User: The target is a Fido domain-containing protein from Armillaria.
Target sequence: MSSMVTRLLTPTYATMLNTHLVRQSVIVKPNELKSALVRPSQIARYEPHRSERYLAASLAYGIVKNHPFMDGNKRTGFLLGHMYLRAQGFPGLVMRDEDVTRIVDLFVGVADGSVDLEELSEMLERHT
Starting nanobody, numbered sequentially along the chain: DVQLVESGGGLVQPGGSLRLSCAASGRNFGLLDFGWFRQAPGKEREFVVAIDPFGATYDAVSLEGRFTISRDNAKNTVYLQINSLRPEDTAVYYCASRSVLKPRPRFGLENADYWGQGTLVTVSS

Predicted complex (target, then binder):
Amino acid sequence: MSSMVTRLLTPTYATMLNTHLVRQSVIVKPNELKSALVRPSQIARYEPHRSERYLAASLAYGIVKNHPFMDGNKRTGFLLGHMYLRAQGFPGLVMRDEDVTRIVDLFVGVADGSVDLEELSEMLERHT
Amino acid sequence: DVQLVESGGGLVQPGGSLRLSCAASGRNFGLLDFGWFRQAPGKEREFVVAIDPFGATYDAVSLEGRFTISRDNAKNTVYLQINSLRPEDTAVYYCASRSVLKPRPRFGLENADYWGQGTLVTVSS
Repeated sequence: MSSMVTRLLTPTYATMLNTHLVRQSVIVKPNELKSALVRPSQIARYEPHRSERYLAASLAYGIVKNHPFMDGNKRTGFLLGHMYLRAQGFPGLVMRDEDVTRIVDLFVGVADGSVDLEELSEMLERHT
Repeated sequence: DVQLVESGGGLVQPGGSLRLSCAASGRNFGLLDFGWFRQAPGKEREFVVAIDPFGATYDAVSLEGRFTISRDNAKNTVYLQINSLRPEDTAVYYCASRSVLKPRPRFGLENADYWGQGTLVTVSS
């Protein structure tokens, strides 16, 4: 795992991303934050057949679903998943302009519980 | 590139309401923050309100609920609803956007990627 990816998957980096639109970044569930941030390494270890896009989806899903910050979890999860892929040389979470609205809606659905990881990952992987 | 075109400005009476539109063209409308800014005569341009792709909104200062931003992703359009207009709301109103694909501080003058031409709102006393 590159040093950039290792740095991205830290509470410090995730908190930096969360400060973009909130007045004060607050971690309300620190164990849930740590749990979300280890998802890529855990999946890579125990499910090595999973794609990097699945790992990015799981990372973003964890942040959004676990709700570790007081606010801005959807945006933080999205940007962290995007940066995770970019740091490894991939194009990022969104590869085609026509998919943007659907991907945004899926993140809203993760937050309200109507979208599970399988549905999010299927959308993010269908371009590979 | 993103292009932004505001419309809906005009002359209104104090206490009235006005809805401004910002039509956006270009790539990835759904991955943009949008904000409304205004510049009154003789003053610096100032932040009014912003909305992110996921519908979260904030304003710069309590505006007593008078300024409401919304977005319609299907029409690639952002709106500013201004209620209870006051003479001090007279300004050129600008739509601005920026990508959410970069880590960035809070939306403000220094981190907008694209600007519209502005639309004039005049509140006559």

Advisor: All structures and outcomes here are a structural model's predictions, plausible but unverified by measurement.

User: What does G108T do? The binder's Gly108, in CDR3, has no steady contact with the target.

Advisor: Predicted affinity falls sharply, and the model cannot place the variant reliably. The contacts don't explain this. The starting design remains the template.

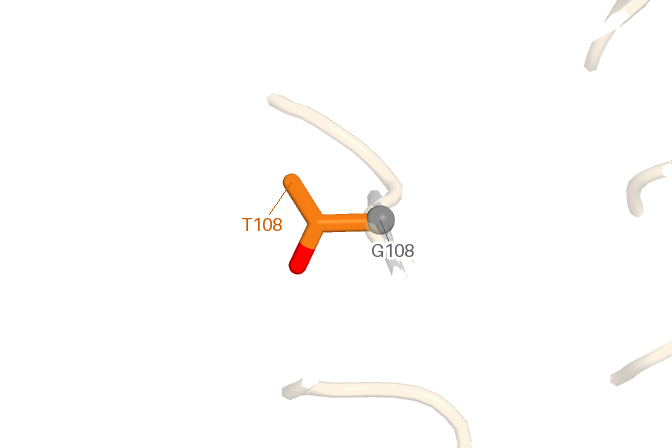
G108T laid onto the template's pose, with the old side chain gray and the new one orange; target residues, blue in these close-ups, are too distant to draw. In every panel, a dashed line is a polar contact in that particular model; only those that persist from model to model count as bonds in the text.

User: And R98Y? Arg98, in CDR3, sits near the like charge of the target's Arg75.

Advisor: It ranks far lower, with no dependable pose. Removing a repulsion might seem helpful, but arginine may support the loop, or a rigid ring may not fit here.

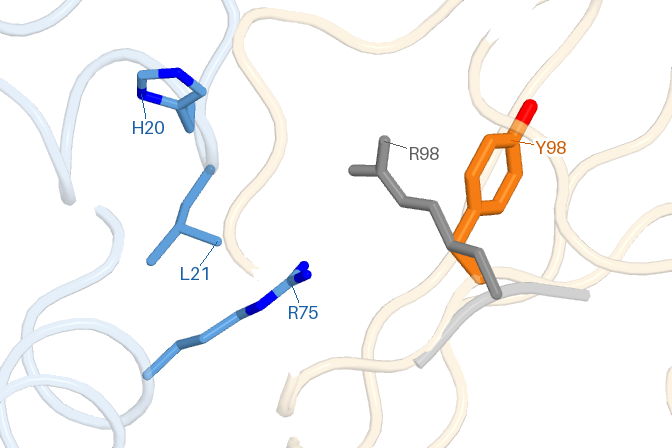
R98Y with the target's His20, Leu21 and Arg75.

User: What about K102L, where the CDR3 lysine only grazes the target's Leu79?

Advisor: The ranking is essentially unchanged, so the template keeps lysine. Leucine grazes Leu79 too, suggesting that this position is too peripheral to gain from a hydrophobic side chain.

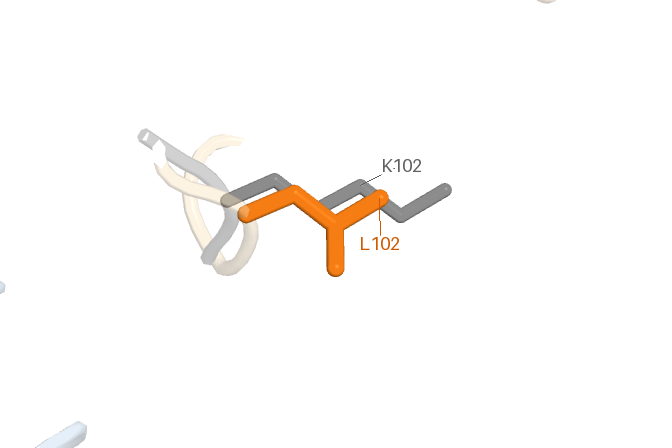
K102L, with no target residue near enough to draw.

User: In CDR2, Tyr58 brushes the target's Leu21. How does Y58L fare?

Advisor: It is predicted to bind better and becomes the template. Leu58 rests against the target's Arg23, and the binder's Val100 gains contact with the target's Leu79. The smaller side chain may fit more closely along the hydrocarbon part of the arginine.

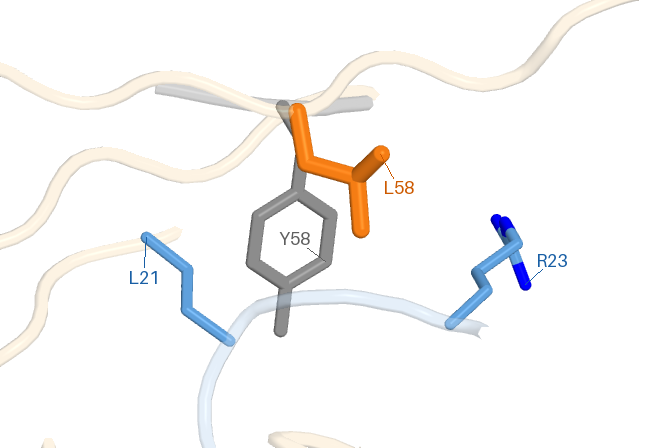
Y58L with the target's Leu21 and Arg23.

User: Asp52, in CDR2, lies against the target's Leu21 and forms a salt bridge with Arg75. What happens with D52N?

Advisor: The modelled interaction gets much weaker, and the pose becomes uncertain. Asparagine is similar in size but neutral, so the lost charge pairing is the likely cause.

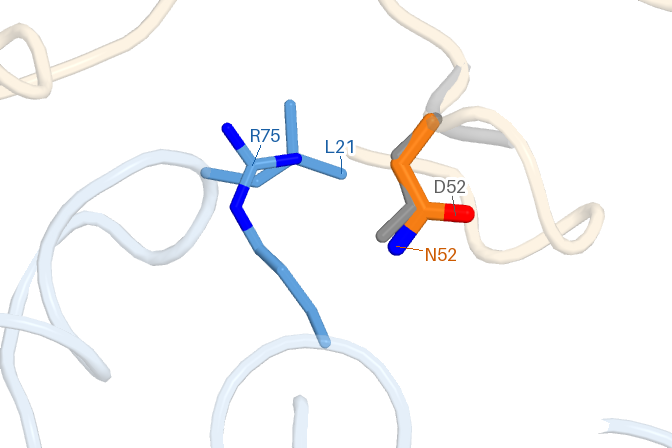
D52N laid onto the template's pose, with the target's Leu21 and Arg75.

User: Asp33, in CDR1, also pairs with the target's Arg75. What does D33G do?

Advisor: It is computed to be strongly unfavorable, leaving no reliable complex. Glycine removes the carboxylate and may loosen the backbone. Arg75 seems to need both acidic partners.

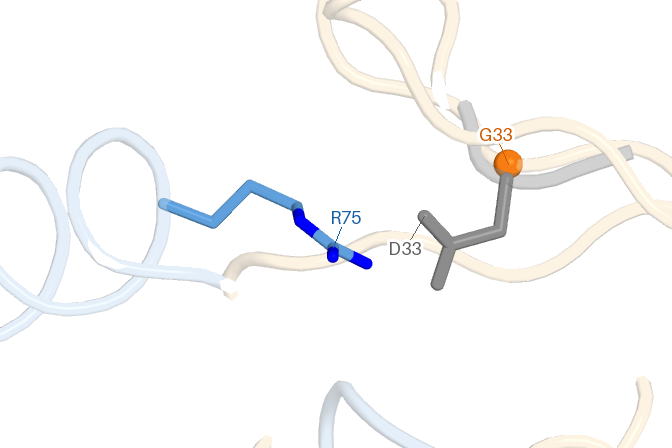
D33G with the target's Arg75.

User: How about L31Q/D52S? Leu31, in CDR1, nestles against the target's Phe78, Val94 and Val100, while Asp52 meets Leu21 and Arg75.

Advisor: The pair ranks far lower and has no settled pose. Glutamine would bring a polar amide to a hydrophobic patch, and serine cannot form the salt bridge. Either could be responsible.

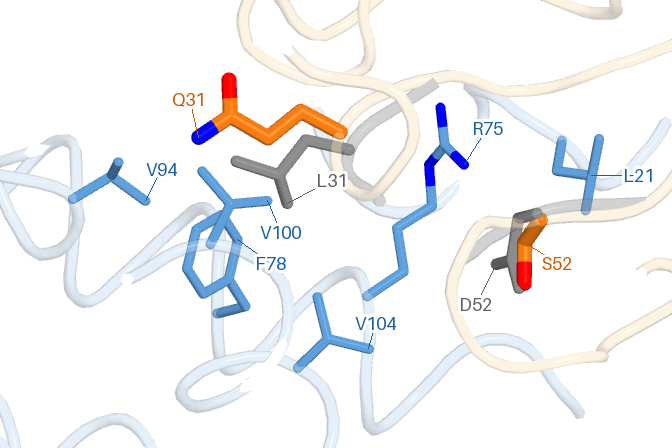
L31Q/D52S laid onto the template's pose, with the target's Leu21, Arg75, Phe78, Val94, Val100 and Val104.

User: Phe54, in CDR2, sits among the target's Lys74, Arg75, Phe78, Val104 and Phe107. What is the effect of F54Y?

Advisor: Predicted affinity drops steeply, and the placement is unreliable. Tyrosine adds only a hydroxyl, so this pocket probably fits phenylalanine closely, with little room for a polar tip.

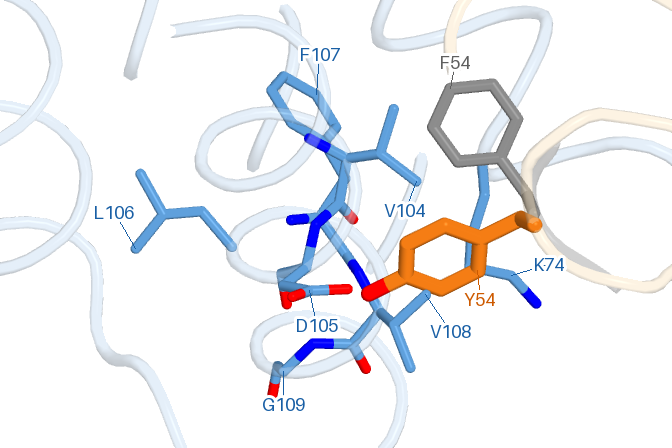
F54Y laid onto the template's pose, with the target's Lys74 and Val104 through Gly109.

User: And V100Q? The binder's Val100, in CDR3, touches the target's Arg75 and Leu79.

Advisor: This variant is predicted to bind much worse, and the model settles on no pose. Leu79 and the stem of Arg75 offer a nonpolar surface that likely suits an amide poorly.

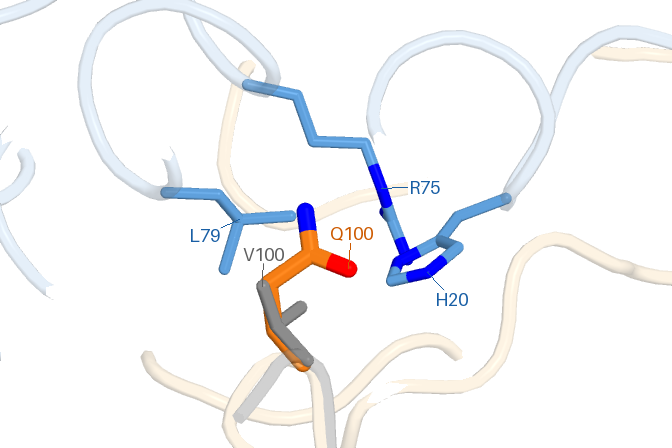
V100Q laid onto the template's pose, with the target's His20, Arg75 and Leu79.

User: What about D52I/L101I? Asp52 contacts the target's Leu21 and Arg75, and Leu101, in CDR3, leans on Phe78 and His82.

Advisor: Together they are computed to be highly unfavorable, with no trustworthy pose. Losing the acid at 52 could suffice, as D52N suggests, so the effect of isoleucine's different branching at 101 is unknown.

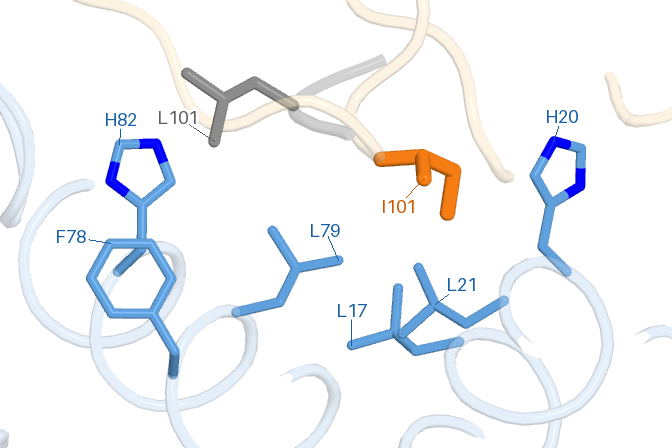
L101I with the target's Leu17, His20, Leu21, Phe78, Leu79 and His82.

User: How does A56R/F107N do? The binder's Ala56, in CDR2, skims the target's Leu21, and its Phe107, in CDR3, lies against that same leucine.

Advisor: The modelled interaction gets weaker, and the nanobody adopts a different pose. Arg56 hydrogen-bonds to the backbone of the target's Ala87 and touches Gln88 and Gly89, while Asn107 has no lasting contact. Added bulk and charge at 56, or the lost ring at 107, may disrupt the fit around Leu21.

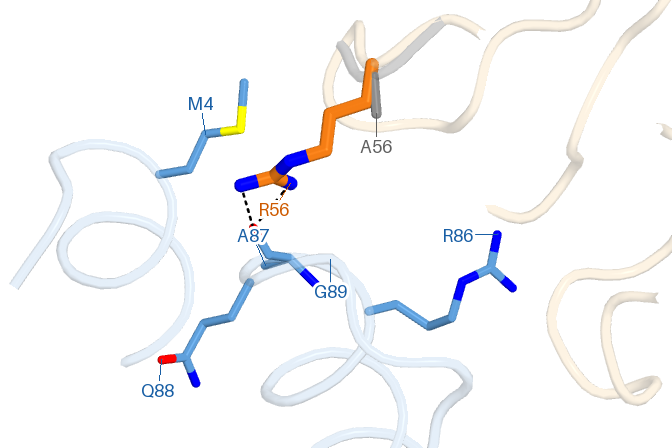
A56R with the old binder laid onto the new pose, beside the target's Met4, Arg86, Ala87, Gln88 and Gly89.

User: What does F54L do in the pocket formed by the target's Lys74, Arg75, Phe78, Val104 and Phe107?

Advisor: It ranks much lower, without a credible pose. Leucine is hydrophobic but smaller and not flat. Taken with F54Y, this suggests that the pocket selects phenylalanine's particular shape.

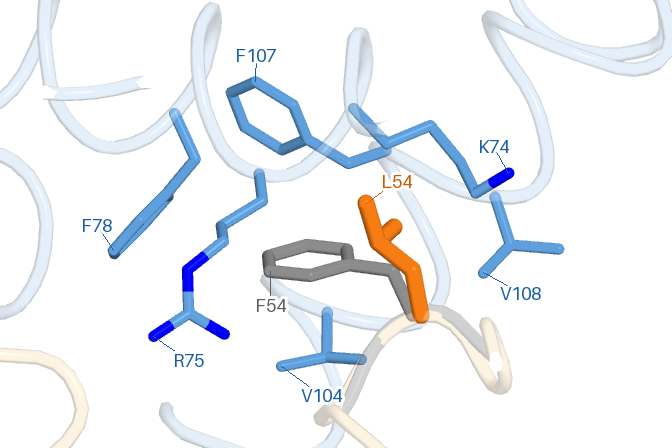
F54L laid onto the template's pose, with the target's Lys74, Arg75, Phe78, Val104, Phe107 and Val108.

User: And G30L/L58E? Gly30, in CDR1, just reaches the target's Val100 and Val104, and Leu58 rests against Arg23.

Advisor: Predicted affinity falls a long way, and no reliable pose emerges. Leucine may crowd the space at 30, or glutamate may give up useful packing at 58 despite the nearby positive charge. The two effects can't be separated.

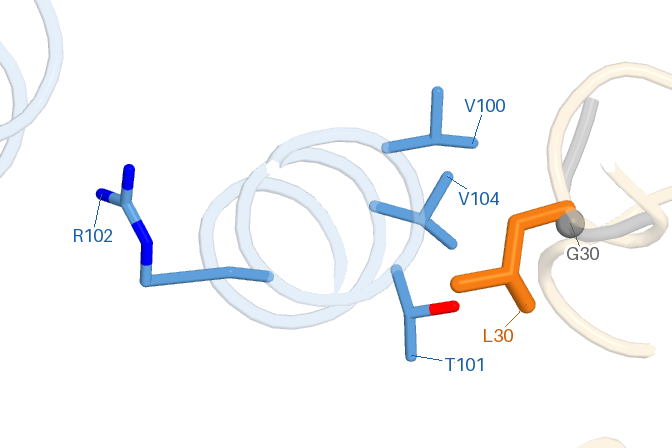
G30L laid onto the template's pose, with the target's Val100, Thr101, Arg102 and Val104.

User: What about V100I, at the binder valine touching the target's Arg75 and Leu79?

Advisor: It is computed to be favorable and becomes the template, alongside Y58L. Ile100 keeps the Arg75 contact and reaches the target's Phe78, though Leu79 is no longer a clear contact in this model. The extra carbon probably fills space while staying nonpolar, unlike glutamine.

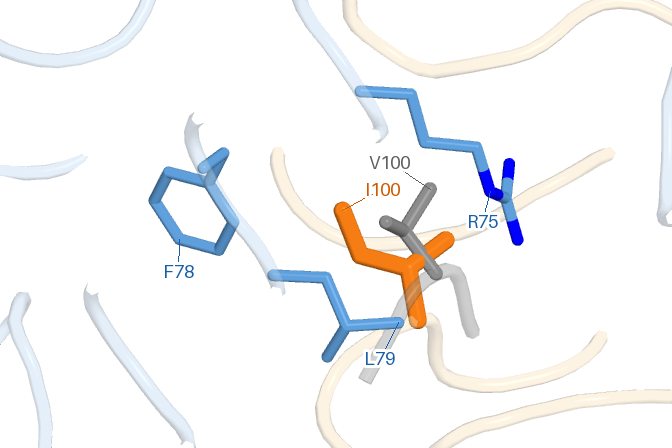
V100I with the target's Arg75, Phe78 and Leu79.

User: How does P53I/R104K fare? Pro53, in CDR2, lightly touches the target's Arg75 and Val104. The binder's Arg104, in CDR3, now only brushes the target's His20 and Arg75.

Advisor: The variant is predicted to bind worse. Ile53 grazes only the target's Val104, and Lys104 makes a backbone hydrogen bond to His20. The binder's Asn28 gains a backbone hydrogen bond to the target's Asp97, but Arg27 loses its salt bridge to that residue and Leu58 loses contact with the target's Leu21. The loops may have shifted, through either substitution.

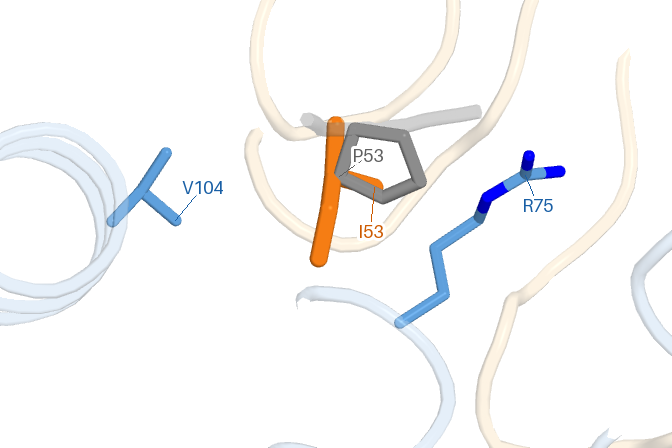
P53I with the target's Arg75 and Val104.

User: And P53T alone, replacing that light contact with the target's Arg75 and Val104?

Advisor: It ranks lower. Thr53 skims only Val104, although the binder's Arg98 gains a hydrogen bond to the target's His20. Proline's rigid backbone may help position its neighbors Asp52 and Phe54, which would also fit the isoleucine variant.

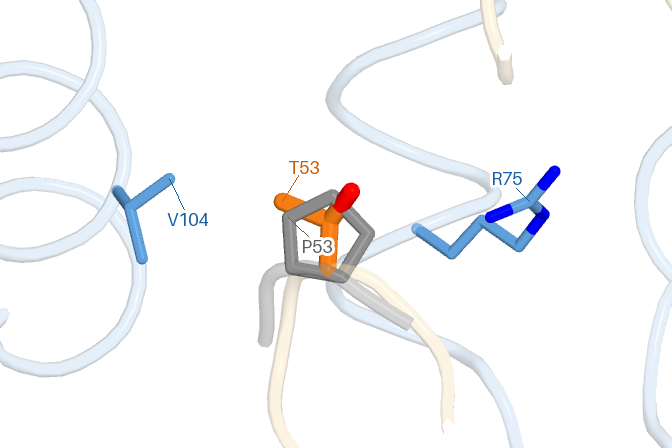
P53T with the target's Arg75 and Val104.

User: What does K102R do, where lysine grazes the target's Leu79?

Advisor: Predicted affinity stays about level, and lysine is retained. Arginine makes no steady contact, which again suggests a peripheral position.

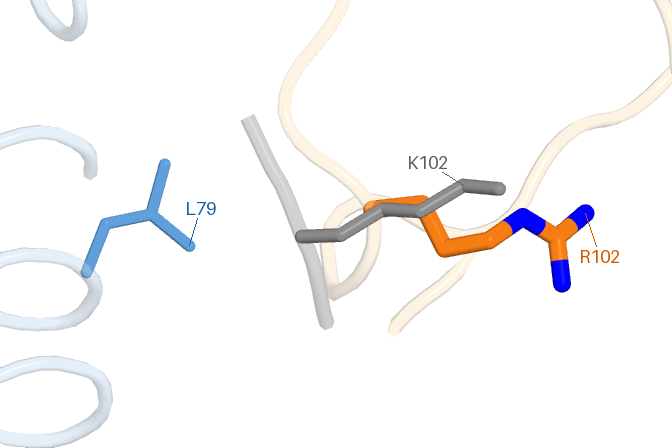
K102R with the target's Leu79.

User: What about N28F/G108T? Asn28, in CDR1, brushes the target's Asp97 and Val100, while Gly108 has no steady contact.

Advisor: The modelled interaction gets stronger, and both substitutions enter the template. Phe28 lies against the target's Arg96, Asp97 and Val100 and makes a backbone hydrogen bond to Asp97, while the binder's Arg27 loses its salt bridge there. Thr108 stays clear of the target. The ring's added packing is a plausible reason, but N28F is never tested alone. The contacts don't explain why G108T, so unfavorable in the starting design, is accommodated here.

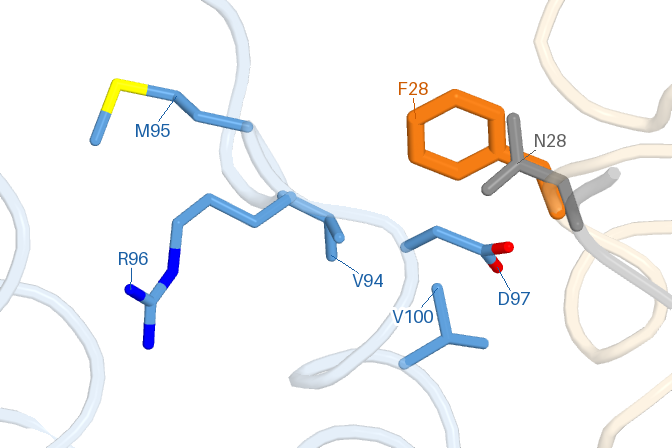
N28F with the target's Val94, Met95, Arg96, Asp97 and Val100.

User: Which design is best overall, and what does this target want from a binder?

Advisor: The best carries N28F/Y58L/V100I/G108T. It ranks far higher than the start, and its predicted interface is confident.
Final sequence: DVQLVESGGGLVQPGGSLRLSCAASGRFFGLLDFGWFRQAPGKEREFVVAIDPFGATLDAVSLEGRFTISRDNAKNTVYLQINSLRPEDTAVYYCASRSILKPRPRFTLENADYWGQGTLVTVSS

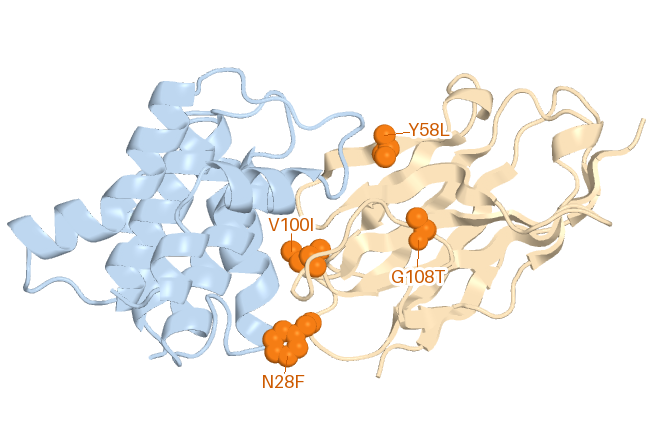
The final complex, with the target pale blue, the binder pale orange and side chains that differ from the start as orange spheres.

The predictions favor acids at binder positions 33 and 52, both paired with the target's Arg75, and phenylalanine at 54 in the neighboring pocket. They favor aliphatic side chains around the target's Phe78: Leu31, Leu101 and especially isoleucine at 100, which also meets Leu79 in the final model.

At the edges, the favored design sets Phe28 against the target's Arg96, Asp97 and Val100, Pro103 against Leu17 and Met83, and Leu58 against Leu21 and Arg23. The binder's Asp59 forms a salt bridge with that Arg23, and its Arg106 hydrogen-bonds to the target's backbone at Val22 and Arg23, though neither is varied.

The predictions argue against removing the acid at 33 or 52, swapping Phe54 even for a close relative, putting a polar amide at 100, or replacing Pro53. Arg98 is preferred to tyrosine despite the nearby like charge. Position 102 tolerates lysine, leucine or arginine, while threonine at 108 appears to depend on the rest of the design.